Heavy- and light-chain mutations in an antibody Fv against the DNA polymerase III subunit chi of Alteromonas

Target, DNA polymerase III subunit chi (possibly a single domain of it): MPQVVFHALSSEQQAPQRACELVADAYTKRQRCRILCATQKQAEEVDELLWQFPADRFIPHNMYGEGPASGTPVEICWQPQQIEKCHVIVNLTDELVSNPQQFLFIYDFVPADEDAKQKARLRYKHYQQAGYAMQFESVEN
Starting antibody Fv, heavy chain (VH) and light chain (VL): VH: QVQLQQSGAELVKPGASVKLSCKASGYTFTRYDMNWVRQRPEQGLEWIGWINPYNGETQYNEKFKGKATLTTDTSSSTAYMQLSRLTSEDSAVYFCARESFANGFDYWGQGTLVTVSA VL: DIVMTQSPATLSVTPGDRVSLSCRASQSLSKLVHWYQQKSHESPRLLIKYLSKLESGIPSRFSGSGSGSDFTLSINSVEPEDVGVYYCQNTQILPLTFGAGTKLELK

Backbone model:
């Protein structure tokens, strides 16, 4: 049963930067990760960001369809059909993650923006109603 | 200051319906779920269900499906619960309680006593 | 349904005592466990959210801890105004469920 974790964001935090921190942490635990972006443009931005952040370490990564034949620990995707079984998926979209059972962890976000927060609330409740193990990380952990 | 003001006590006959209200003030009504909780005499707390005023989505405890119906009126910042086909087992205090995104129920109404008596 | 089993049912204390109230879930839960206080003739009041986070305005003598299926509310020095019933709550798995409560009373 996957764990579904919603990370609250302050008005000064951005979901892509938080996603980079989460996959960097997962990488130190030798977990394979996918980051699901809403668009290819966002995926390109996240790919560039992960070269710079976190500043104190190097995280091997590639965009879907690029990189070595054996793959890298972190793949950046922008279409649901690009997602395959892995330990961690980080959801930067406003949609539910398809086939949640194929992951150990599903990371999602609760933005400060009210409309985006309502969409996150809907996603949270759908996972909860489906019986997944829910976690919520507040801004002031 | 967040307040949840509930409607007054109800005395009703078996088989009747009652509609309880919970008027919210001091916060943006659509940003929080509204939960309803039953407390029968000398007993603990039972969750009935919640409603999201933003979109009207509801979830019910299976025990209360067919018994309770949750609605809201966003223009008046008021949540409602209709209890139908009342029996003596429905005699209780009913609370409304606010919840923000998995935070627990941070503000509660004062409760409405419903007494079902022949 | 997740059953939240609280013990003891009643706890008689003297002001200044350190007390612990137990709550056991019928299966492992995450941090989505909360604690409430209900004084006589009042609504419940949120004390602790997310297992261990103290709600704003709650005295620091209250604390929460636990993991897996075992959760504890602690009061490090009971005061007379702490008399009431204490409930733990599961908000992880539907339906949302409360324990049966622990009544805290003075000797």
């Amino acid at each position: 049963m996957p764990q579904v974790v919603f990370h609250a964001l302050s008005s000064e935090q951005q979901a892509p930067q938080r996603a980079c921190e989460l996959v960097a942490d997962a990488y130190t635990k030798r977990q394979r990760c996918r980051i699901l972006c809403a668009t290819q443009k966002q995926a390109e931005e996240v790919d560039e960001l992960l070269w710079q952040f976190p500043a104190d370490r190097f995280i091997p990564h590639n965009m879907y369809g690029e990189g070595p034949a054996s793959g890298t620990p972190v793949e950046i995707c922008w279409q649901p059909q690009q997602i395959e079984k892995c330990h961690v998926i980080v959801n930067l979209t406003d949609e539910l993650v398809s086939n949640p059972q194929q992951f150990l962890f599903i990371y999602d976000f609760v933005p400060a923006d009210e409309d985006a927060k309502q969409k996150a609330r809907l996603r949270y409740k759908h996972y909860q109603q489906a019986g997944y193990a829910m976690q919520f990380e507040s801004v002031e952990n | 200051q967040v307040q949840l003001q509930q409607s007054g006590a109800e005395l009703v006959k078996p088989g009747a319906s009652v509609k309880l209200s919970c008027k919210a003030s001091g916060y943006t009504f659509t940003r929080y779920d509204m939960n309803w909780v039953r407390q029968r005499p000398e007993q603990g707390l039972e969750w009935i269900g919640w409603i999201n005023p933003y979109n009207g989505e509801t979830q019910y405890n299976e025990k209360f499906k067919g018994k309770a119906t949750l609605t809201t009126d966003t223009s008046s910042s008021t949540a409602y619960m209709q209890l139908s086909r009342l029996t003596s087992e429905d005699s209780a205090v009913y609370f409304c309680a606010r919840e923000s995104f998995a935070n627990g129920f941070d503000y509660w109404g004062q409760g409405t006593l419903v007494t079902v008596s022949a | 349904d997740i059953v939240m089993t609280q013990s003891p049912a009643t706890l008689s204390v003297t002001p200044g005592d350190r007390v612990s109230l137990s709550c056991r879930a019928s299966q492992s839960l995450s941090k989505l466990v909360h604690w409430y206080q209900q004084k006589s003739h009042e609504s419940p009041r949120l004390l602790i959210k997310y297992l261990s986070k103290l709600e704003s305005g709650i005295p620091s003598r209250f604390s929460g801890s636990g993991s897996g299926s075992d959760f504890t509310l602690s009061i490090n020095s009971v005061e007379p105004e702490d008399v009431g019933v204490y409930y733990c709550q599961n908000t992880q798995i539907l339906p949302l469920t409360f324990g049966a409560g622990t009544k805290l009373e003075l000797k």

Chi is a subunit of the bacterial replicative DNA polymerase. Every structure and every binding effect described here was computed, not measured in an experiment, and whether any of these antibodies binds is unknown. Residues were numbered sequentially along each chain, not by an antibody scheme.

The antibody sat on a surface built from the target's helical residues Glu114 to Gln129, strand residues Phe6, Val110 and Met134 to Glu137, and the loop from Ser138 to Asn141. The helical part offered both acids (Glu114, Asp115) and bases (Arg121, Lys125), whereas Phe6, Val110, Ala120 and Phe136 formed a mostly apolar patch. In the starting model, heavy Phe101 in CDR-H3 covered that patch, the first two heavy-chain loops lay along the helical residues, and the light chain reached Met134, Phe136, Gln128 and Gln129.

The first mutant carried leucine 32 to tyrosine in the light chain. Leu32, in CDR-L1, packed against the target's Met134. Introduced into this binder, the mutation was predicted to be a large setback for binding, and the starting design remained the best design so far. The model did not place Tyr32 reliably, so no new contacts could be read. The larger, more polar side chain was probably a poor substitute beside Met134.

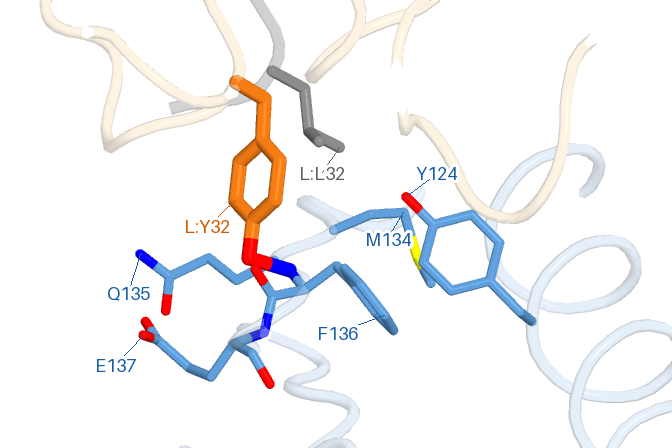
Light-chain leucine 32 to tyrosine, with the old side chain in gray, the new one in orange and target residues, including Met134 and Phe136, in blue. In every panel, a dashed line is a polar contact in that particular model; the discussion ignores those that don't recur across predictions.

The next mutant carried tyrosine 54 to threonine in the heavy chain. Tyr54, in CDR-H2, packed against Gln118 of the target. Note: this mutation was expected to weaken the complex with the target, so the starting design was still the one carried forward. Thr54 had no dependable position in the model. A likely reason is that threonine, small and without an aromatic ring, offered less surface to Gln118.

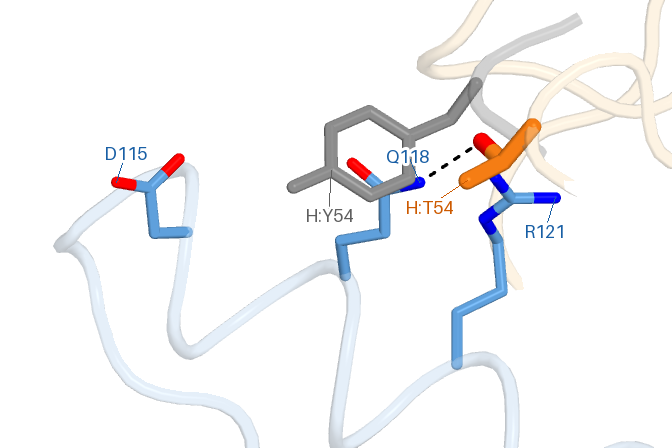
Heavy-chain tyrosine 54 to threonine, shown with target residues Asp115, Gln118 and Arg121.

Another mutant carried arginine 31 to asparagine in the heavy chain. Arg31, in CDR-H1, packed against the target's Glu114 and formed a salt bridge with it, while its backbone hydrogen-bonded to Arg121. With asparagine at this position, binding was predicted to improve greatly, and this mutant became the best design so far. Asn31 hydrogen-bonded to Asp115 and kept the backbone bond to Arg121. Elsewhere, heavy Tyr32 gained a hydrogen bond to Glu114, and light Leu32 now also packed against Phe136. The gain came despite the loss of a salt bridge, perhaps because a shorter, uncharged side chain was easier to accommodate near the positively charged Arg121.

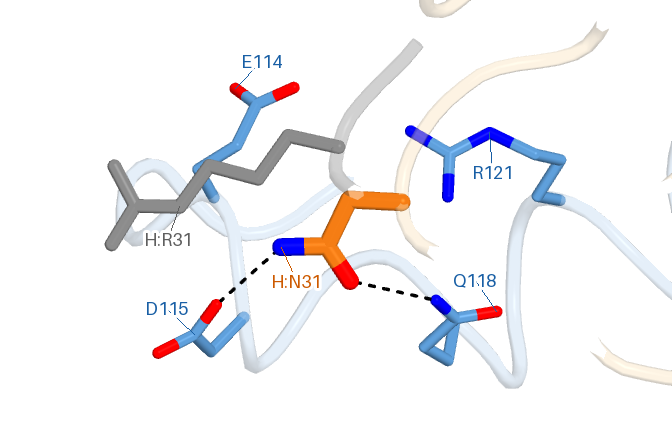
Heavy-chain arginine 31 to asparagine, shown with target residues Glu114, Asp115, Gln118 and Arg121.

To this improved design was added glutamate 57 to isoleucine in the heavy chain. Glu57, in CDR-H2, made only marginal contact with the target's Gln129. Introduced into this binder, the mutation was predicted to be a setback for binding, and it was not kept. Ile57 touched Gln129 just as lightly. The visible losses were in the light chain, where Ser30 no longer packed against Gln135, nor Gln92 against Met134. The contacts at position 57 itself do not explain the result.

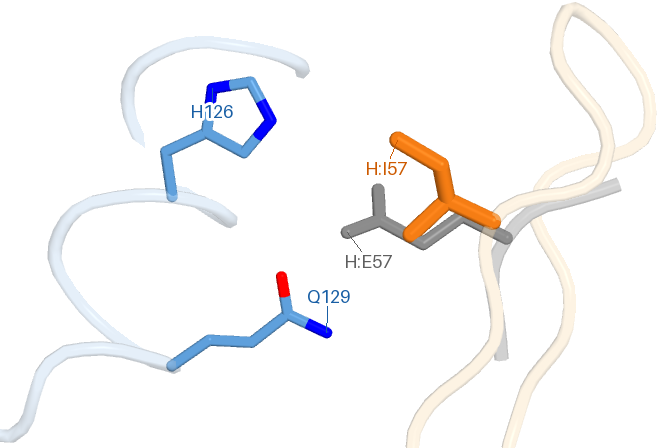
Heavy-chain glutamate 57 to isoleucine, shown with target residues His126 and Gln129.

Next, the best design so far received leucine 94 to glycine in the light chain. Leu94, in CDR-L3, packed against Gln128 and Gln129 of the target. Note: this mutation was expected to weaken the complex with the target severely, and it was dropped. Gly94 kept only a faint contact with Gln128. Some contacts appeared: heavy Asp33 packed against Lys125, heavy Glu57 hydrogen-bonded to His126, and the backbones of light Gln92 and Met134 hydrogen-bonded. Others vanished: the hydrogen bonds from heavy Tyr32 to Glu114 and heavy Gln59 to Gln129, and the packing of light Leu32 on Phe136. Glycine has no side chain to cover the two glutamines, which probably accounts for much of the loss.

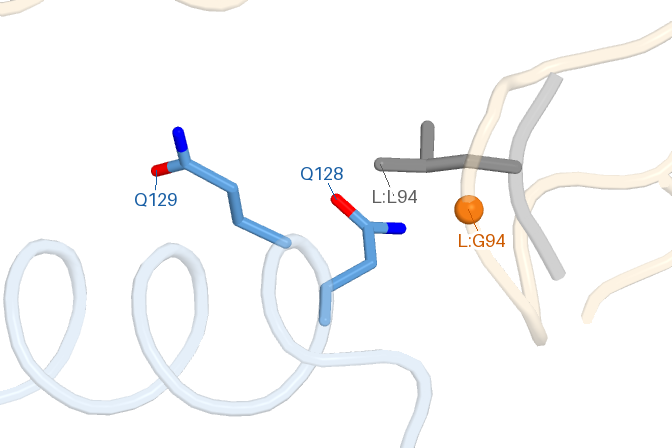
Light-chain leucine 94 to glycine, shown with target residues Gln128 and Gln129.

The same parent was then given aspartate 33 to glycine in the heavy chain. Asp33, in CDR-H1, formed a salt bridge with the target's Lys125. With glycine here, binding was predicted to weaken, and the parent was retained. Gly33 only grazed Arg121. Heavy Asn31 now packed against Glu114 but lost its hydrogen bond to Asp115, heavy Tyr32 lost its bond to Glu114, and light Leu32 lost Phe136. The likeliest cause is the removal of a negative charge facing a lysine.

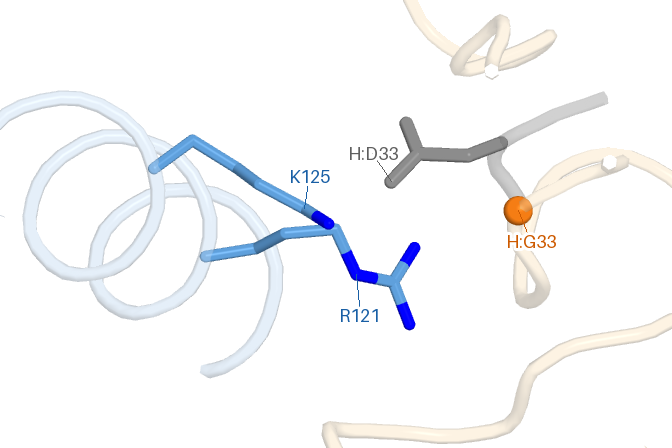
Heavy-chain aspartate 33 to glycine, shown with target residues Arg121 and Lys125.

Light-chain position 94 changed again in a mutant with leucine 94 to valine. In the best design so far, Leu94 still packed against Gln128 and Gln129. Introduced into this binder, the mutation was predicted to be a setback for binding, and it was set aside. Val94 packed against Gln128 but no longer against Gln129. The shorter apolar side chain probably covered too little of the pair.

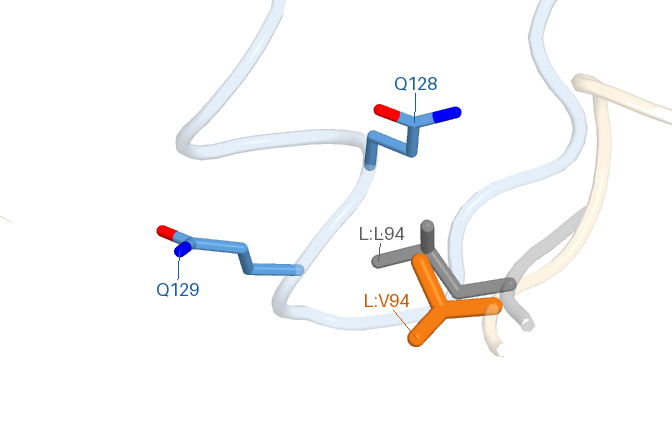
Light-chain leucine 94 to valine, shown with target residues Gln128 and Gln129.

A further mutant had leucine 32 to valine in the light chain. In the best design so far, Leu32 packed against both Met134 and Phe136 of the target. Note: this mutation was expected to weaken the complex with the target, and leucine was kept. Val32 held on to Met134 but lost Phe136, in line with its smaller apolar surface.

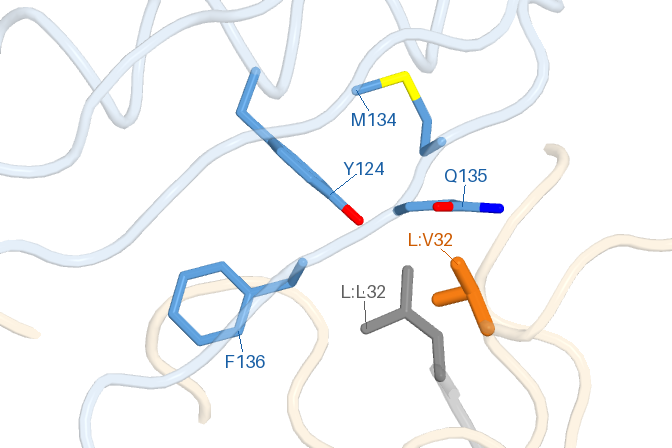
Light-chain leucine 32 to valine, shown with target residues Tyr124, Met134, Gln135 and Phe136.

In the heavy chain, tyrosine 32 to lysine came next. Tyr32, in CDR-H1, packed against the target's Glu114 and hydrogen-bonded to it. With lysine in its place, binding was predicted to hold roughly steady, so the best design so far did not change. Lys32 formed a salt bridge with Glu114. That attraction of opposite charges may have made up for the lost packing and hydrogen bond.

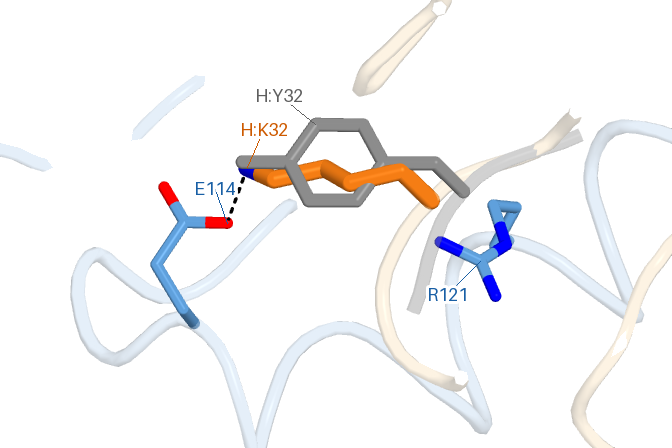
Heavy-chain tyrosine 32 to lysine, shown with target residues Glu114 and Arg121.

The best design so far was also tested with asparagine 55 to tryptophan in the heavy chain. Asn55, in CDR-H2, was scarcely in contact with Leu122 of the target. Introduced into this binder, the mutation was predicted to be a setback for binding, and it was not carried forward. Trp55 did pack against Leu122, but heavy Asn31 lost its bond to Asp115, heavy Tyr32 its bond to Glu114, and light Ser30 its packing on Gln135. The new apolar contact apparently did not repay those losses.

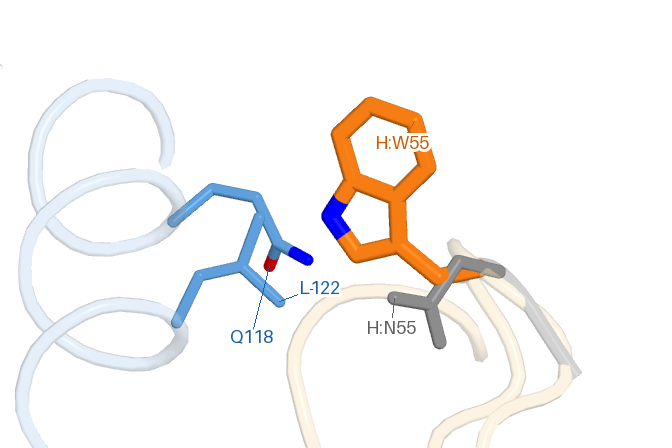
Heavy-chain asparagine 55 to tryptophan, shown with target residues Gln118 and Leu122.

Another mutant at light-chain position 94 had leucine 94 to asparagine. The leucine being replaced was the one packed against Gln128 and Gln129. Note: this mutation was expected to weaken the complex with the target severely, and leucine stayed. Asn94 could not be positioned with confidence. Since asparagine is close to leucine in size, its polarity is the more likely problem.

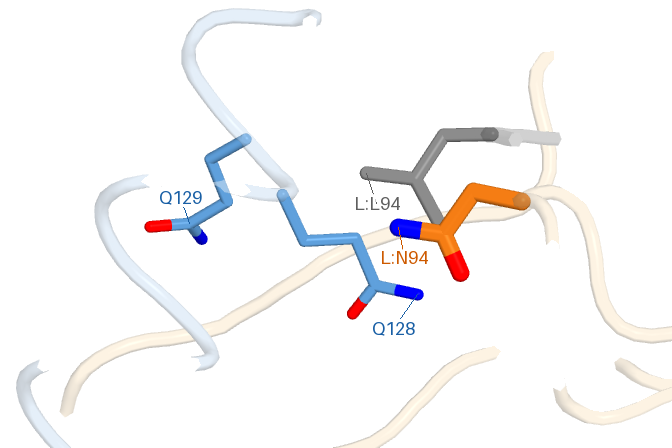
Light-chain leucine 94 to asparagine, shown with target residues Gln128 and Gln129.

The light chain next received tyrosine 50 to asparagine. Tyr50, in CDR-L2, packed against Phe136 and Ser138 of the target. With asparagine there, binding was predicted to improve, and this mutant, which also kept heavy Asn31, became the best design so far. Asn50 made only slight contact with the same two residues. The contacts do not explain why giving up that packing should help.

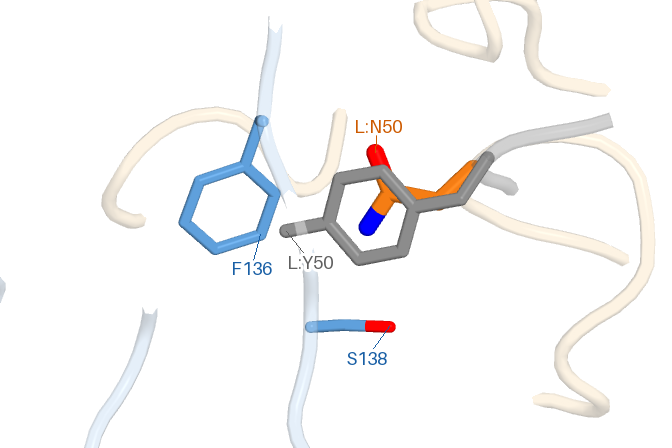
Light-chain tyrosine 50 to asparagine, shown with target residues Phe136 and Ser138.

On this new parent, heavy-chain position 33 was changed from aspartate 33 to glutamate. Asp33 formed its salt bridge with the target's Lys125. Introduced into this binder, the mutation was predicted to be a nearly neutral change for binding, and aspartate was retained. Glu33 kept the salt bridge and also packed against Arg121 and Lys125. Preserving the negative charge probably mattered more than the added length.

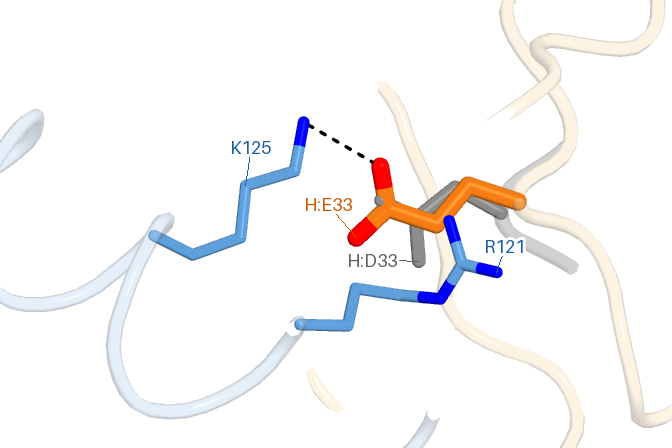
Heavy-chain aspartate 33 to glutamate, shown with target residues Arg121 and Lys125.

The same parent was given phenylalanine 101 to aspartate in the heavy chain. Phe101, in CDR-H3, packed against Phe6, Val110, Ala120, Arg121, Tyr124 and Phe136 of the target. Note: this mutation was expected to weaken the complex with the target severely, and phenylalanine was kept. Asp101 had no trustworthy placement. A small, charged side chain is a poor replacement for an aromatic ring on a largely apolar patch.

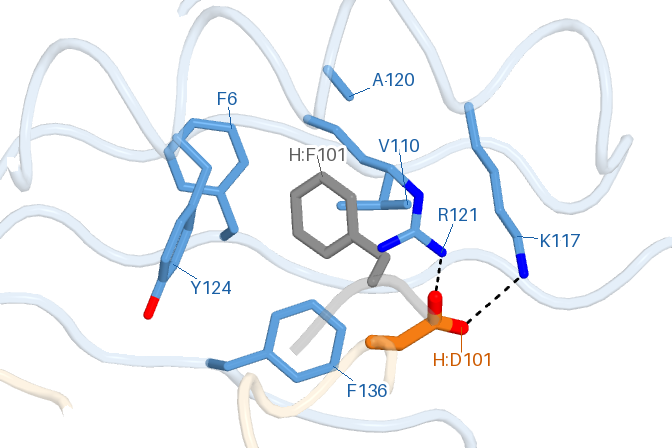
Heavy-chain phenylalanine 101 to aspartate, shown with target residues including Phe6, Val110, Tyr124 and Phe136.

The overall best design therefore carried two mutations, heavy-chain arginine 31 to asparagine and light-chain tyrosine 50 to asparagine, and was predicted to bind far better than the starting antibody. Its interface was modelled with confidence.

Best design, heavy chain and light chain: VH: QVQLQQSGAELVKPGASVKLSCKASGYTFTNYDMNWVRQRPEQGLEWIGWINPYNGETQYNEKFKGKATLTTDTSSSTAYMQLSRLTSEDSAVYFCARESFANGFDYWGQGTLVTVSA VL: DIVMTQSPATLSVTPGDRVSLSCRASQSLSKLVHWYQQKSHESPRLLIKNLSKLESGIPSRFSGSGSGSDFTLSINSVEPEDVGVYYCQNTQILPLTFGAGTKLELK

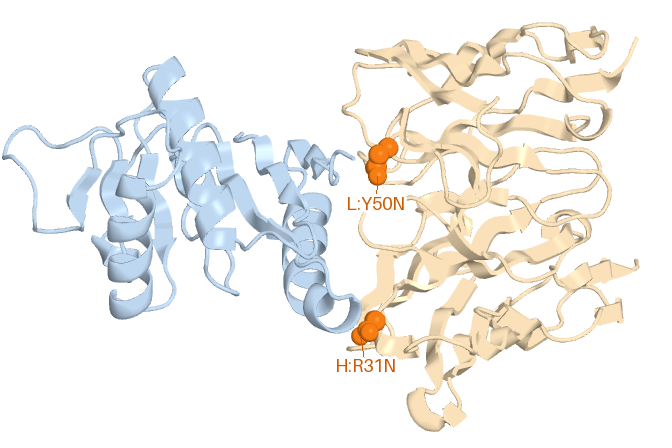
The whole final complex, with the target in pale blue, the binder in pale orange and the side chains that differ from the start as orange spheres.

Taken together, the predictions favored a binder with an aromatic residue, phenylalanine, at heavy position 101 over the apolar patch, and leucine at light positions 32 and 94. Valine was too little at both light positions, tyrosine failed at 32, and glycine and asparagine failed at 94. Heavy position 33 called for an acid facing Lys125, with aspartate and glutamate nearly equivalent. Heavy position 32 could meet Glu114 with either tyrosine or lysine. Heavy position 31 favored asparagine over arginine, and heavy position 54 favored tyrosine over threonine, though each rests on a single comparison. The preference for asparagine at light position 50 is also a single result, and an unexplained one. The main things to avoid were a charge in place of Phe101, trimmed or polar side chains at light position 94, and the loss of the acid at heavy position 33. The tryptophan at heavy position 55 adds a caution: a new contact at the edge was not predicted to help when contacts elsewhere were lost.